# Mutating an antibody Fv against a Devosia HemN C-terminal domain-containing protein

The target was a HemN C-terminal domain-containing protein from Devosia, possibly just one domain of it.

Target sequence: MGRDAVLEGAQPLDIEQLQLLAQGRSATASPQQLARIEAKGWLETVGGIHLITLTGRTLLERRPFNLG

Starting Fv: VH: QVQLVQSGAEVKKPGSSVKVSCKVSGGSFRLSTFNWVRQAPGQGLEWMGRINVDVGTTNYAQKFQGRVTITADESTSTAYMELSSLRSEDTAVYYCARTYGSGSFDIWGQGTMVTVSS VL: DIQMTQSPSSLSASVGDRVTITCQASQDVDDLLNWYQHKPGKAPNLLISDASTLQTGVPSRFSGSGSGTHFTFTISSLQPEDIATYYCQHYLRVSSPTFGQGTKLEIK

Structure prediction before any mutation:
């Protein structure tokens, strides 16, 4: 039984986008997909810029192998 | 176990401000987003705004933009909501609620009754 | 904002009945839809997250389904302690996370 509410609902596209953000690169997904990632708490938008959050970095660190 | 404990009930005059506190125990304050939701008598639940503690971003419902300020104090693990220019229509129970990883409000405070009367 | 419309606004049912409440979103919210129970004098209580995920400690008679714009919440066998108002809520970050207007459930 995981304590991994941070990981709940993560998909490969989410990981791809968060990896771009962690590297200082711009997100490339659609506005709808980015709104979903932000809704999960993995990114925040400040002045039109998408920033990976602490929970987003935690997802990248703890993610299952099958998500990439 | 995580708890959110809110400040006590308040009675306010129209035109004044109220600041409600929401103290967190038993969980990670920085991994949380805190939301404020109110319920006026006989009405449904109404989202007012939120703060992401990590990044410090706030978002407010359009209805409250300009009157609501949400803040967080990491040193005391306390979130705050201040509503200014109070009117009788602001009489409600005010709740704080947490999200953590998911966008669902999994832990709620006990609620704070704010009564605005002349 | 995304409008969340619940049906019915109120209903009365007997112990043991199957109860169904629906929630309609004015635009696609994927599965980012929660269900809450709110009893008088208490804080709201999260029952179901992300359309269908039952929360820990919530009885198995509660369930949810749907995605996109149409969602269903079901109590398979109504119990006396289920008297409450039930709310759906979306949380997609295109707008404020709005609640439905609520469904008041009473026991006959």
């Amino acid at each position: 039984m995981g304590r991994d509410a941070v990981l709940e609902g993560a998909q490969p596209l989410d990981i791809e986008q968060l990896q771009l953000l962690a590297q200082g690169r711009s997100a490339t997904a659609s506005p709808q997909q980015l709104a979903r990632i932000e809704a999960k708490g993995w990114l925040e938008t400040v002045g039109g810029i998408h920033l990976i959050t602490l929970t987003g970095r935690t997802l990248l660190e703890r993610r299952p192998f099958n998500l990439g | 176990q995580v708890q959110l404990v809110q400040s006590g009930a308040e009675v306010k005059k129209p035109g004044s401000s109220v600041k409600v506190s929401c103290k967190v125990s038993g969980g990670s304050f920085r991994l949380s987003t805190f939301n404020w939701v109110r319920q006026a008598p006989g009405q449904g639940l109404e989202w007012m705004g939120r703060i992401n503690v990590d990044v410090g971003t706030t978002n407010y419902a359009q209805k409250f933009q300009g009157r609501v300020t949400i803040t967080a104090d990491e040193s005391t693990s306390t979130a705050y909501m201040e509503l200014s220019s109070l009117r009788s229509e602001d009489t409600a129970v005010y709740y704080c609620a947490r999200t953590y990883g998911s966008g669902s409000f999994d832990i709620w405070g006990q609620g704070t009754m704010v009564t605005v009367s002349s | 904002d995304i409008q969340m419309t619940q049906s019915p606004s109120s209903l009365s049912a007997s112990v043991g009945d199957r109860v169904t409440i629906t929630c309609q979103a004015s635009q696609d919210v994927d599965d980012l839809l929660n269900w809450y129970q709110h009893k008088p004098g208490k804080a709201p209580n999260l029952l179901i997250s992300d359309a269908s995920t039952l929360q820990t400690g919530v009885p198995s008679r509660f369930s949810g389904s749907g995605s996109g714009t149409h969602f269903t919440f079901t109590i398979s066998s109504l119990q006396p302690e289920d008297i409450a108002t039930y709310y759906c809520q979306h949380y997609l970050r295109v707008s404020s996370p709005t609640f439905g207007q609520g469904t008041k459930l009473e026991i006959k």

The site spanned a helix carrying R36, E38, A39 and K40, strands around E44 and I52, and a second helix carrying L54 and T55. Numbering ran sequentially along each chain rather than by an antibody scheme. Every structure and binding outcome here was computed, and none was measured. Each mutant was built on the baseline, the best design up to that point.

## Mutant 1

Heavy-chain V to T at position 55 was paired with light-chain R to H at position 93. The valine had packed against target E44, while the arginine had lain against A35, E38 and A39 and formed salt bridges with E38 and E44. Weaker binding was predicted, and the baseline stood. Threonine added a hydrogen bond to E44, but the shorter, mostly neutral histidine made neither salt bridge, plausibly the greater cost.

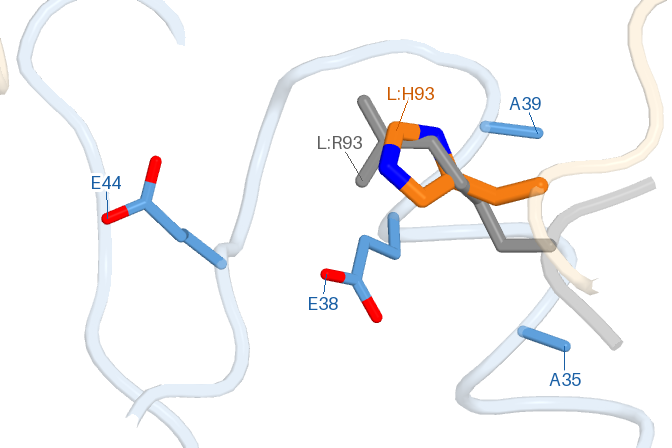
Light-chain R to H at position 93 near A35, E38, A39 and E44, with the old side chain gray, the new one orange and target residues blue. Here and below, any dashes link polar atoms that lie close in one sampled model; the text counts only contacts that most of the models share.

## Mutant 2

The mutation was heavy-chain S to G at position 102, where serine had only grazed target A5, A39 and K40. The mutant was expected to bind about as tightly and was not kept. Glycine made a backbone-to-backbone hydrogen bond with K40, while heavy-chain Y100 lost contact with A5, perhaps an even trade.

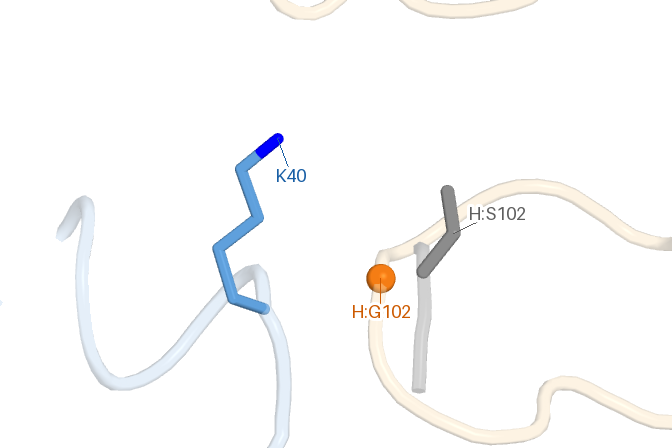
Heavy-chain S to G at position 102, beside target K40.

## Mutant 3

Heavy-chain L to I at position 31 altered a residue resting on target L54 and T55. The predicted hold was neither firmer nor looser, so leucine stayed. Isoleucine kept both contacts and reached T58, though the light chain lost its packing on A35. Either hydrophobic isomer seemed to suit this patch.

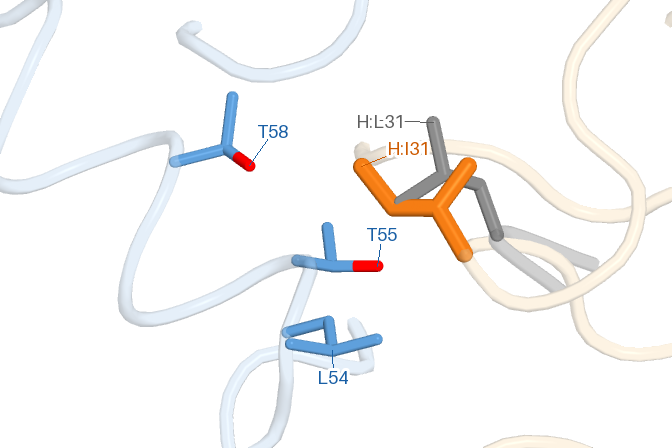
Heavy-chain L to I at position 31, with target L54, T55 and T58.

## Mutant 4

Two heavy-chain mutations came together: N to Y at position 59, which had no consistent contact, and Y to I at position 100, which had packed against target A5. The computed verdict was essentially unchanged binding, and neither was retained. Y59 hydrogen-bonded to E38, but I100 only brushed A5 and V6. Heavy-chain R50 gained a salt bridge to E44 while light-chain R93 lost its bridge to E38, so gains and losses may have cancelled.

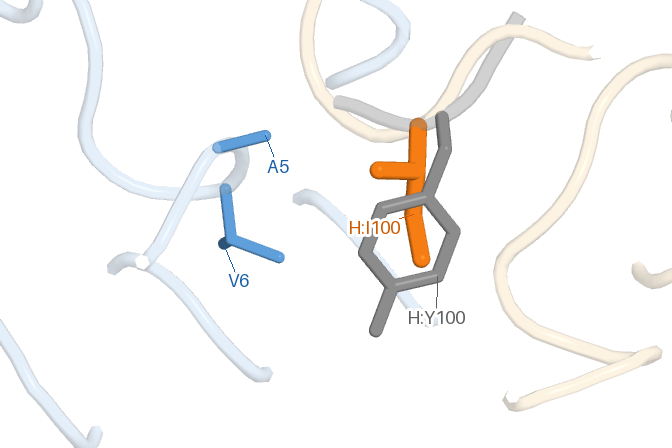
Heavy-chain Y to I at position 100, near target A5 and V6.

## Mutant 5

The light chain received D to N at position 50 and Y to Q at position 91. The aspartate had formed a salt bridge with target K40, and the tyrosine had hydrogen-bonded to K40 while covering A39. Predicted binding got much worse, and both were dropped. Neutral N50 kept only a hydrogen bond to K40, and Q91 scarcely reached A39. Removing the lysine's countercharge and its aromatic neighbour together probably explained the loss.

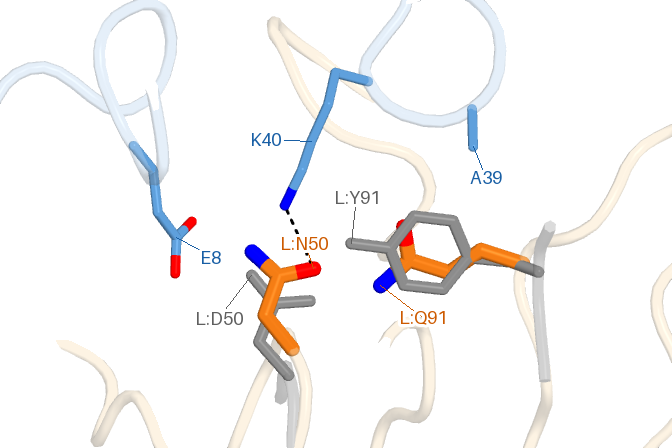
Light-chain D to N at position 50 and Y to Q at position 91, with target E8, A39 and K40.

## Mutant 6

Heavy-chain V to Y at position 55 replaced a residue that had packed only on target E44. The prediction was a gain in binding, and this became the baseline. Tyrosine spread across E44, V46, L51, I52 and T53 and hydrogen-bonded to the I52 backbone, while heavy-chain R50 gained a salt bridge to E44. The ring likely covered hydrophobic strand surface beyond valine's reach.

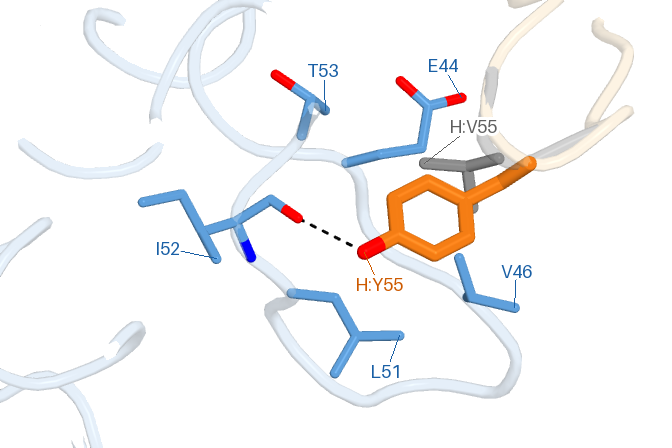
Heavy-chain V to Y at position 55, with target E44, V46, L51, I52 and T53.

## Mutant 7

Heavy-chain L to H at position 31 accompanied light-chain S to L at position 49. The leucine had packed on target L54 and T55, and the framework serine had just skimmed E8. One would expect this mutant to bind more weakly, so it was set aside. L49 packed against E8, but H31 retained only L54, and heavy-chain R30 lost its L54 contact. Poorer coverage of that helix was a possible cause, though neither mutation was tested alone.

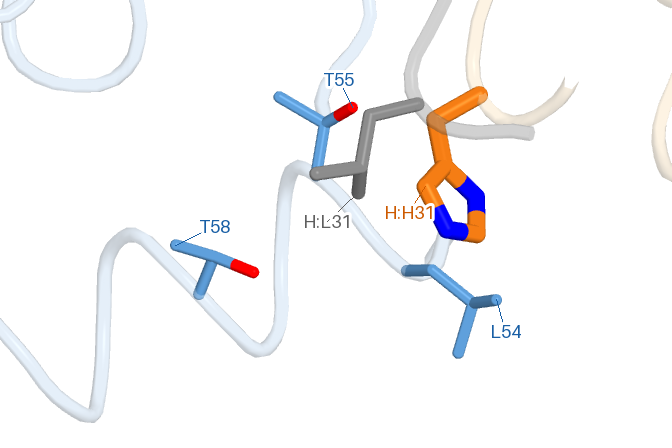
Heavy-chain L to H at position 31, with target L54, T55 and T58.

## Mutant 8

The mutation was heavy-chain D to F at position 54. The aspartate had packed against target L54 and hydrogen-bonded to its backbone. The mutant was expected to bind far less tightly and was discarded. Its placement was too uncertain to assign contacts, but phenylalanine's side chain could not have supplied that hydrogen bond.

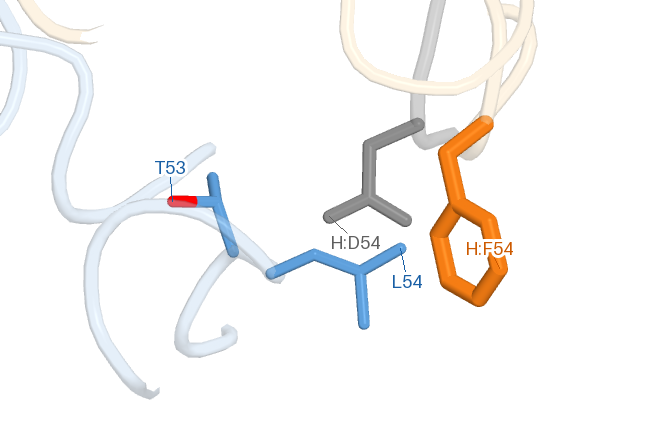
Heavy-chain D to F at position 54, near target T53 and L54.

## Mutant 9

Heavy-chain G to I at position 101 was combined with light-chain D to W at position 50. The glycine had lightly touched target A5, V6, K40, W42 and T55, and the aspartate had paired with K40. The modelled hold was far looser, and the baseline remained. No reliable binding arrangement emerged. Crowding at the glycine, loss of the salt bridge, or both could have been responsible.

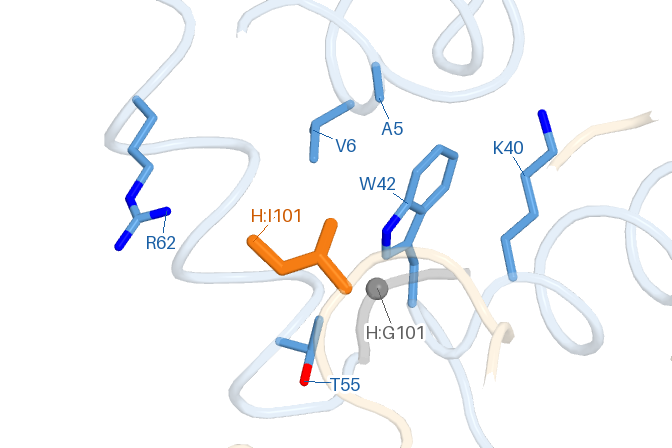
Heavy-chain G to I at position 101, among target A5, V6, K40, W42, T55 and R62.

## Mutant 10

Heavy-chain T to I at position 57 changed a residue that had hydrogen-bonded to target E44 and packed on E44 and V46. The computed verdict was sharply reduced binding, so threonine stayed. Isoleucine kept only V46. Both residues are beta-branched, which pointed to the missing hydroxyl as the likely problem beside the carboxylate.

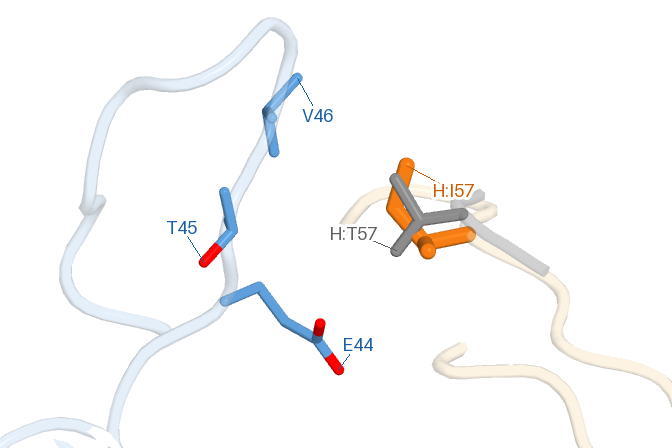
Heavy-chain T to I at position 57, with target E44, T45 and V46.

## Mutant 11

Heavy-chain D to E at position 54 lengthened the residue that lay against target L54 and bonded to its backbone. Predicted binding got better, and the mutant became the baseline. Glutamate preserved both interactions and added packing on T53. Its extra methylene may have improved the fit, although some contacts were lost, including the salt bridge from heavy-chain R50 to E44.

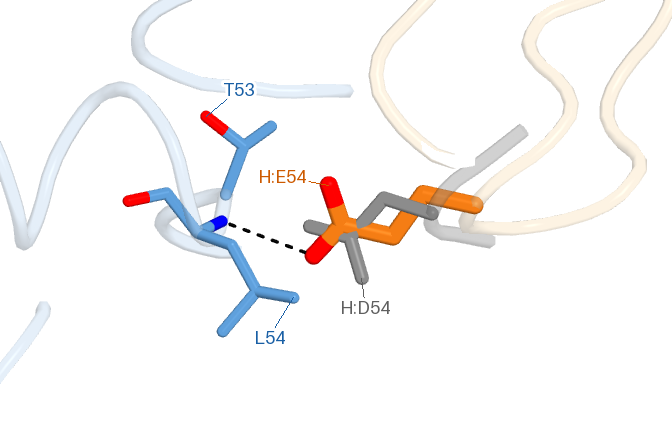
Heavy-chain D to E at position 54, with target T53 and L54.

## Mutant 12

The heavy chain received L to F at position 31 and Y to V at position 55. The leucine had touched target L54, while the tyrosine had covered E44, V46, L51 and T53 and bonded to the I52 backbone. The prediction was a large loss of binding, and neither was kept. F31 still met L54, but V55 reached only E44. Uncovering the strands probably hurt, consistent with mutant 6, though phenylalanine could have contributed.

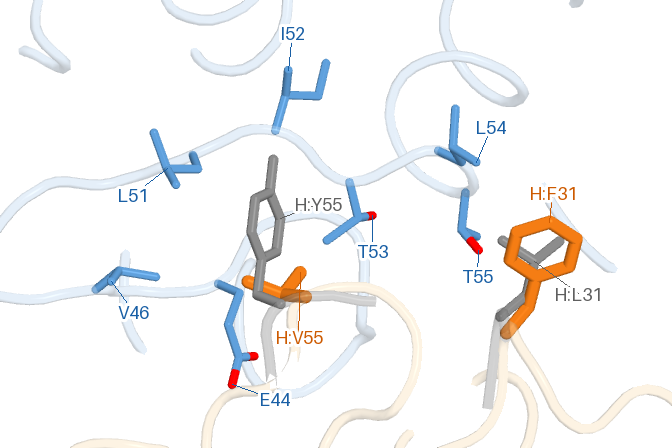
Heavy-chain Y to V at position 55 and L to F at position 31, with target E44, V46 and L51 through T55.

## Mutant 13

The mutation was light-chain D to H at position 30, where aspartate had made only glancing contact with target R36. Weaker binding was predicted, so aspartate stayed. Histidine packed on R36 and heavy-chain G103 gained a backbone hydrogen bond to A39, but light-chain D28 lost one to Q32. Removing a negative charge near the arginine may have outweighed the new contacts.

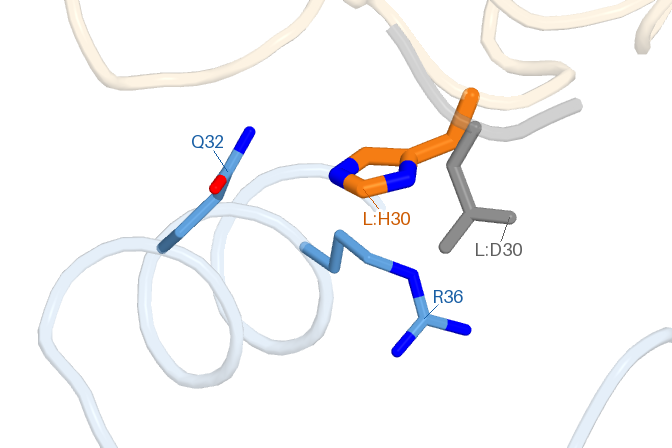
Light-chain D to H at position 30, near target Q32 and R36.

## Mutant 14

Light-chain S to Y at position 49 altered a framework residue with no lasting target contact in this baseline. The mutant was expected to bind about as tightly and was not adopted. Tyrosine packed against target E8 and hydrogen-bonded to it, but contacts with this loop residue apparently added little.

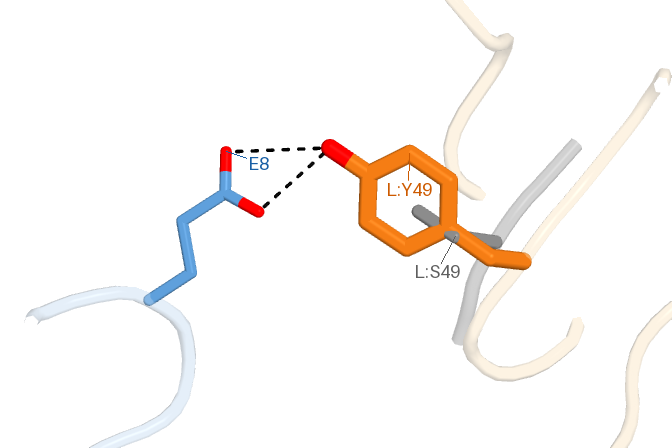
Light-chain S to Y at position 49, beside target E8.

## Mutant 15

Heavy-chain E to D at position 54 came with heavy-chain Y to F at position 55. The glutamate had contacted target T53 and L54, and the tyrosine had covered the strands and bonded to the I52 backbone. The predicted hold was much looser, and both were dropped. D54 kept its L54 interactions but lost T53. F55 preserved the packing without the hydrogen bond, and heavy-chain N52 lost its bond to E44. Undoing mutant 11 presumably explained part of the loss, and removing the tyrosine hydroxyl may have deepened it.

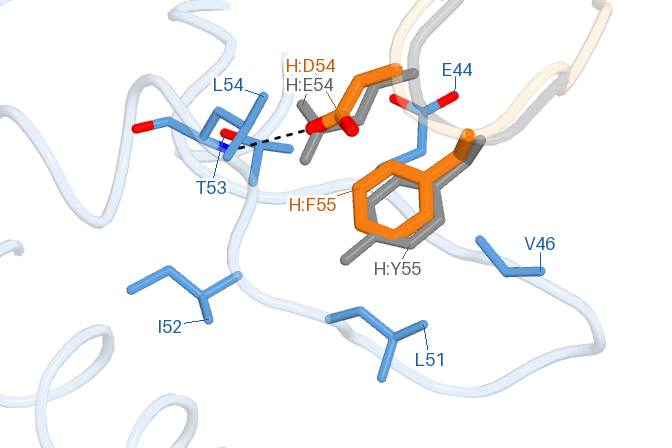
Heavy-chain Y to F at position 55 and E to D at position 54, with target E44, V46 and L51 through L54.

## Mutant 16

Heavy-chain L to M at position 31 was paired with heavy-chain R to H at position 98. The leucine had packed on target L54, and the arginine had no persistent contact. The computed verdict was improved binding, and both were carried forward. M31 reached L54 and T55, while H98 made no stable contact. Heavy-chain Y100 and G103 gained backbone hydrogen bonds to T55 and A39, respectively, though heavy-chain N52 lost its bond to E44. Flexible methionine may have fitted better, or histidine may have shifted CDR-H3; their effects could not be separated.

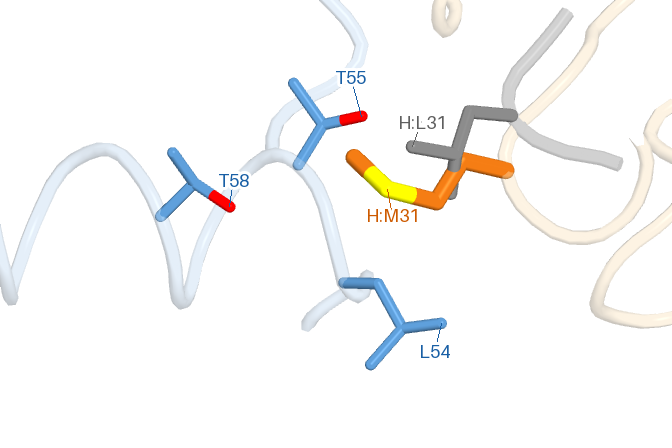
Heavy-chain L to M at position 31, with target L54, T55 and T58.

## The resulting design

Mutant 16 was the best overall, with a confidently modelled interface and much stronger predicted binding than the start. It carried four heavy-chain mutations: L to M at position 31, D to E at position 54, V to Y at position 55 and R to H at position 98.

Final Fv: VH: QVQLVQSGAEVKKPGSSVKVSCKVSGGSFRMSTFNWVRQAPGQGLEWMGRINVEYGTTNYAQKFQGRVTITADESTSTAYMELSSLRSEDTAVYYCAHTYGSGSFDIWGQGTMVTVSS VL: DIQMTQSPSSLSASVGDRVTITCQASQDVDDLLNWYQHKPGKAPNLLISDASTLQTGVPSRFSGSGSGTHFTFTISSLQPEDIATYYCQHYLRVSSPTFGQGTKLEIK

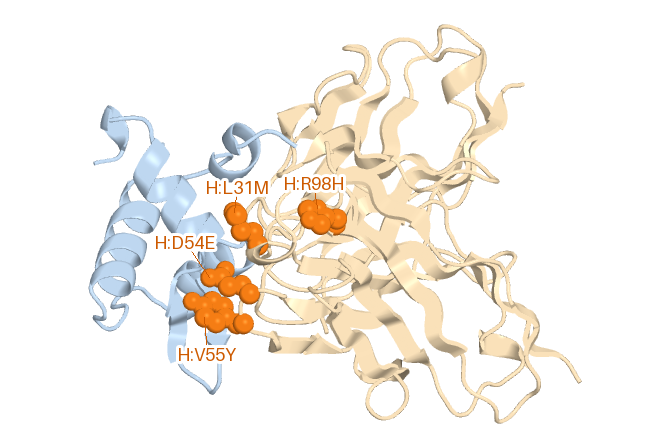
The whole final complex, with the target pale blue, the binder pale orange and side chains that differ from the start as orange spheres.

## What the predictions favored

On the target's strands, the predictions favored tyrosine at heavy-chain position 55, offering both broad packing and a hydrogen bond to the I52 backbone, and threonine at position 57, with a hydroxyl for E44. Against target L54, they favored a hydrogen-bond acceptor at heavy-chain position 54, glutamate over aspartate. Nonaromatic hydrophobic residues suited heavy-chain position 31, with methionine succeeding in combination with H98.

Along the helix bearing R36 through K40, the favored light chain offered complementary charges: D30 near R36, D50 with Y91 at K40, and R93 bridging E38 and E44. The support for D50, Y91 and R93 came from double mutants, as did the case for keeping heavy-chain G101 small.

The changes to avoid were purely hydrophobic replacements at heavy-chain positions 54 and 57, a smaller side chain at position 55, and loss of those light-chain charges. Added contact with target E8 brought no predicted benefit.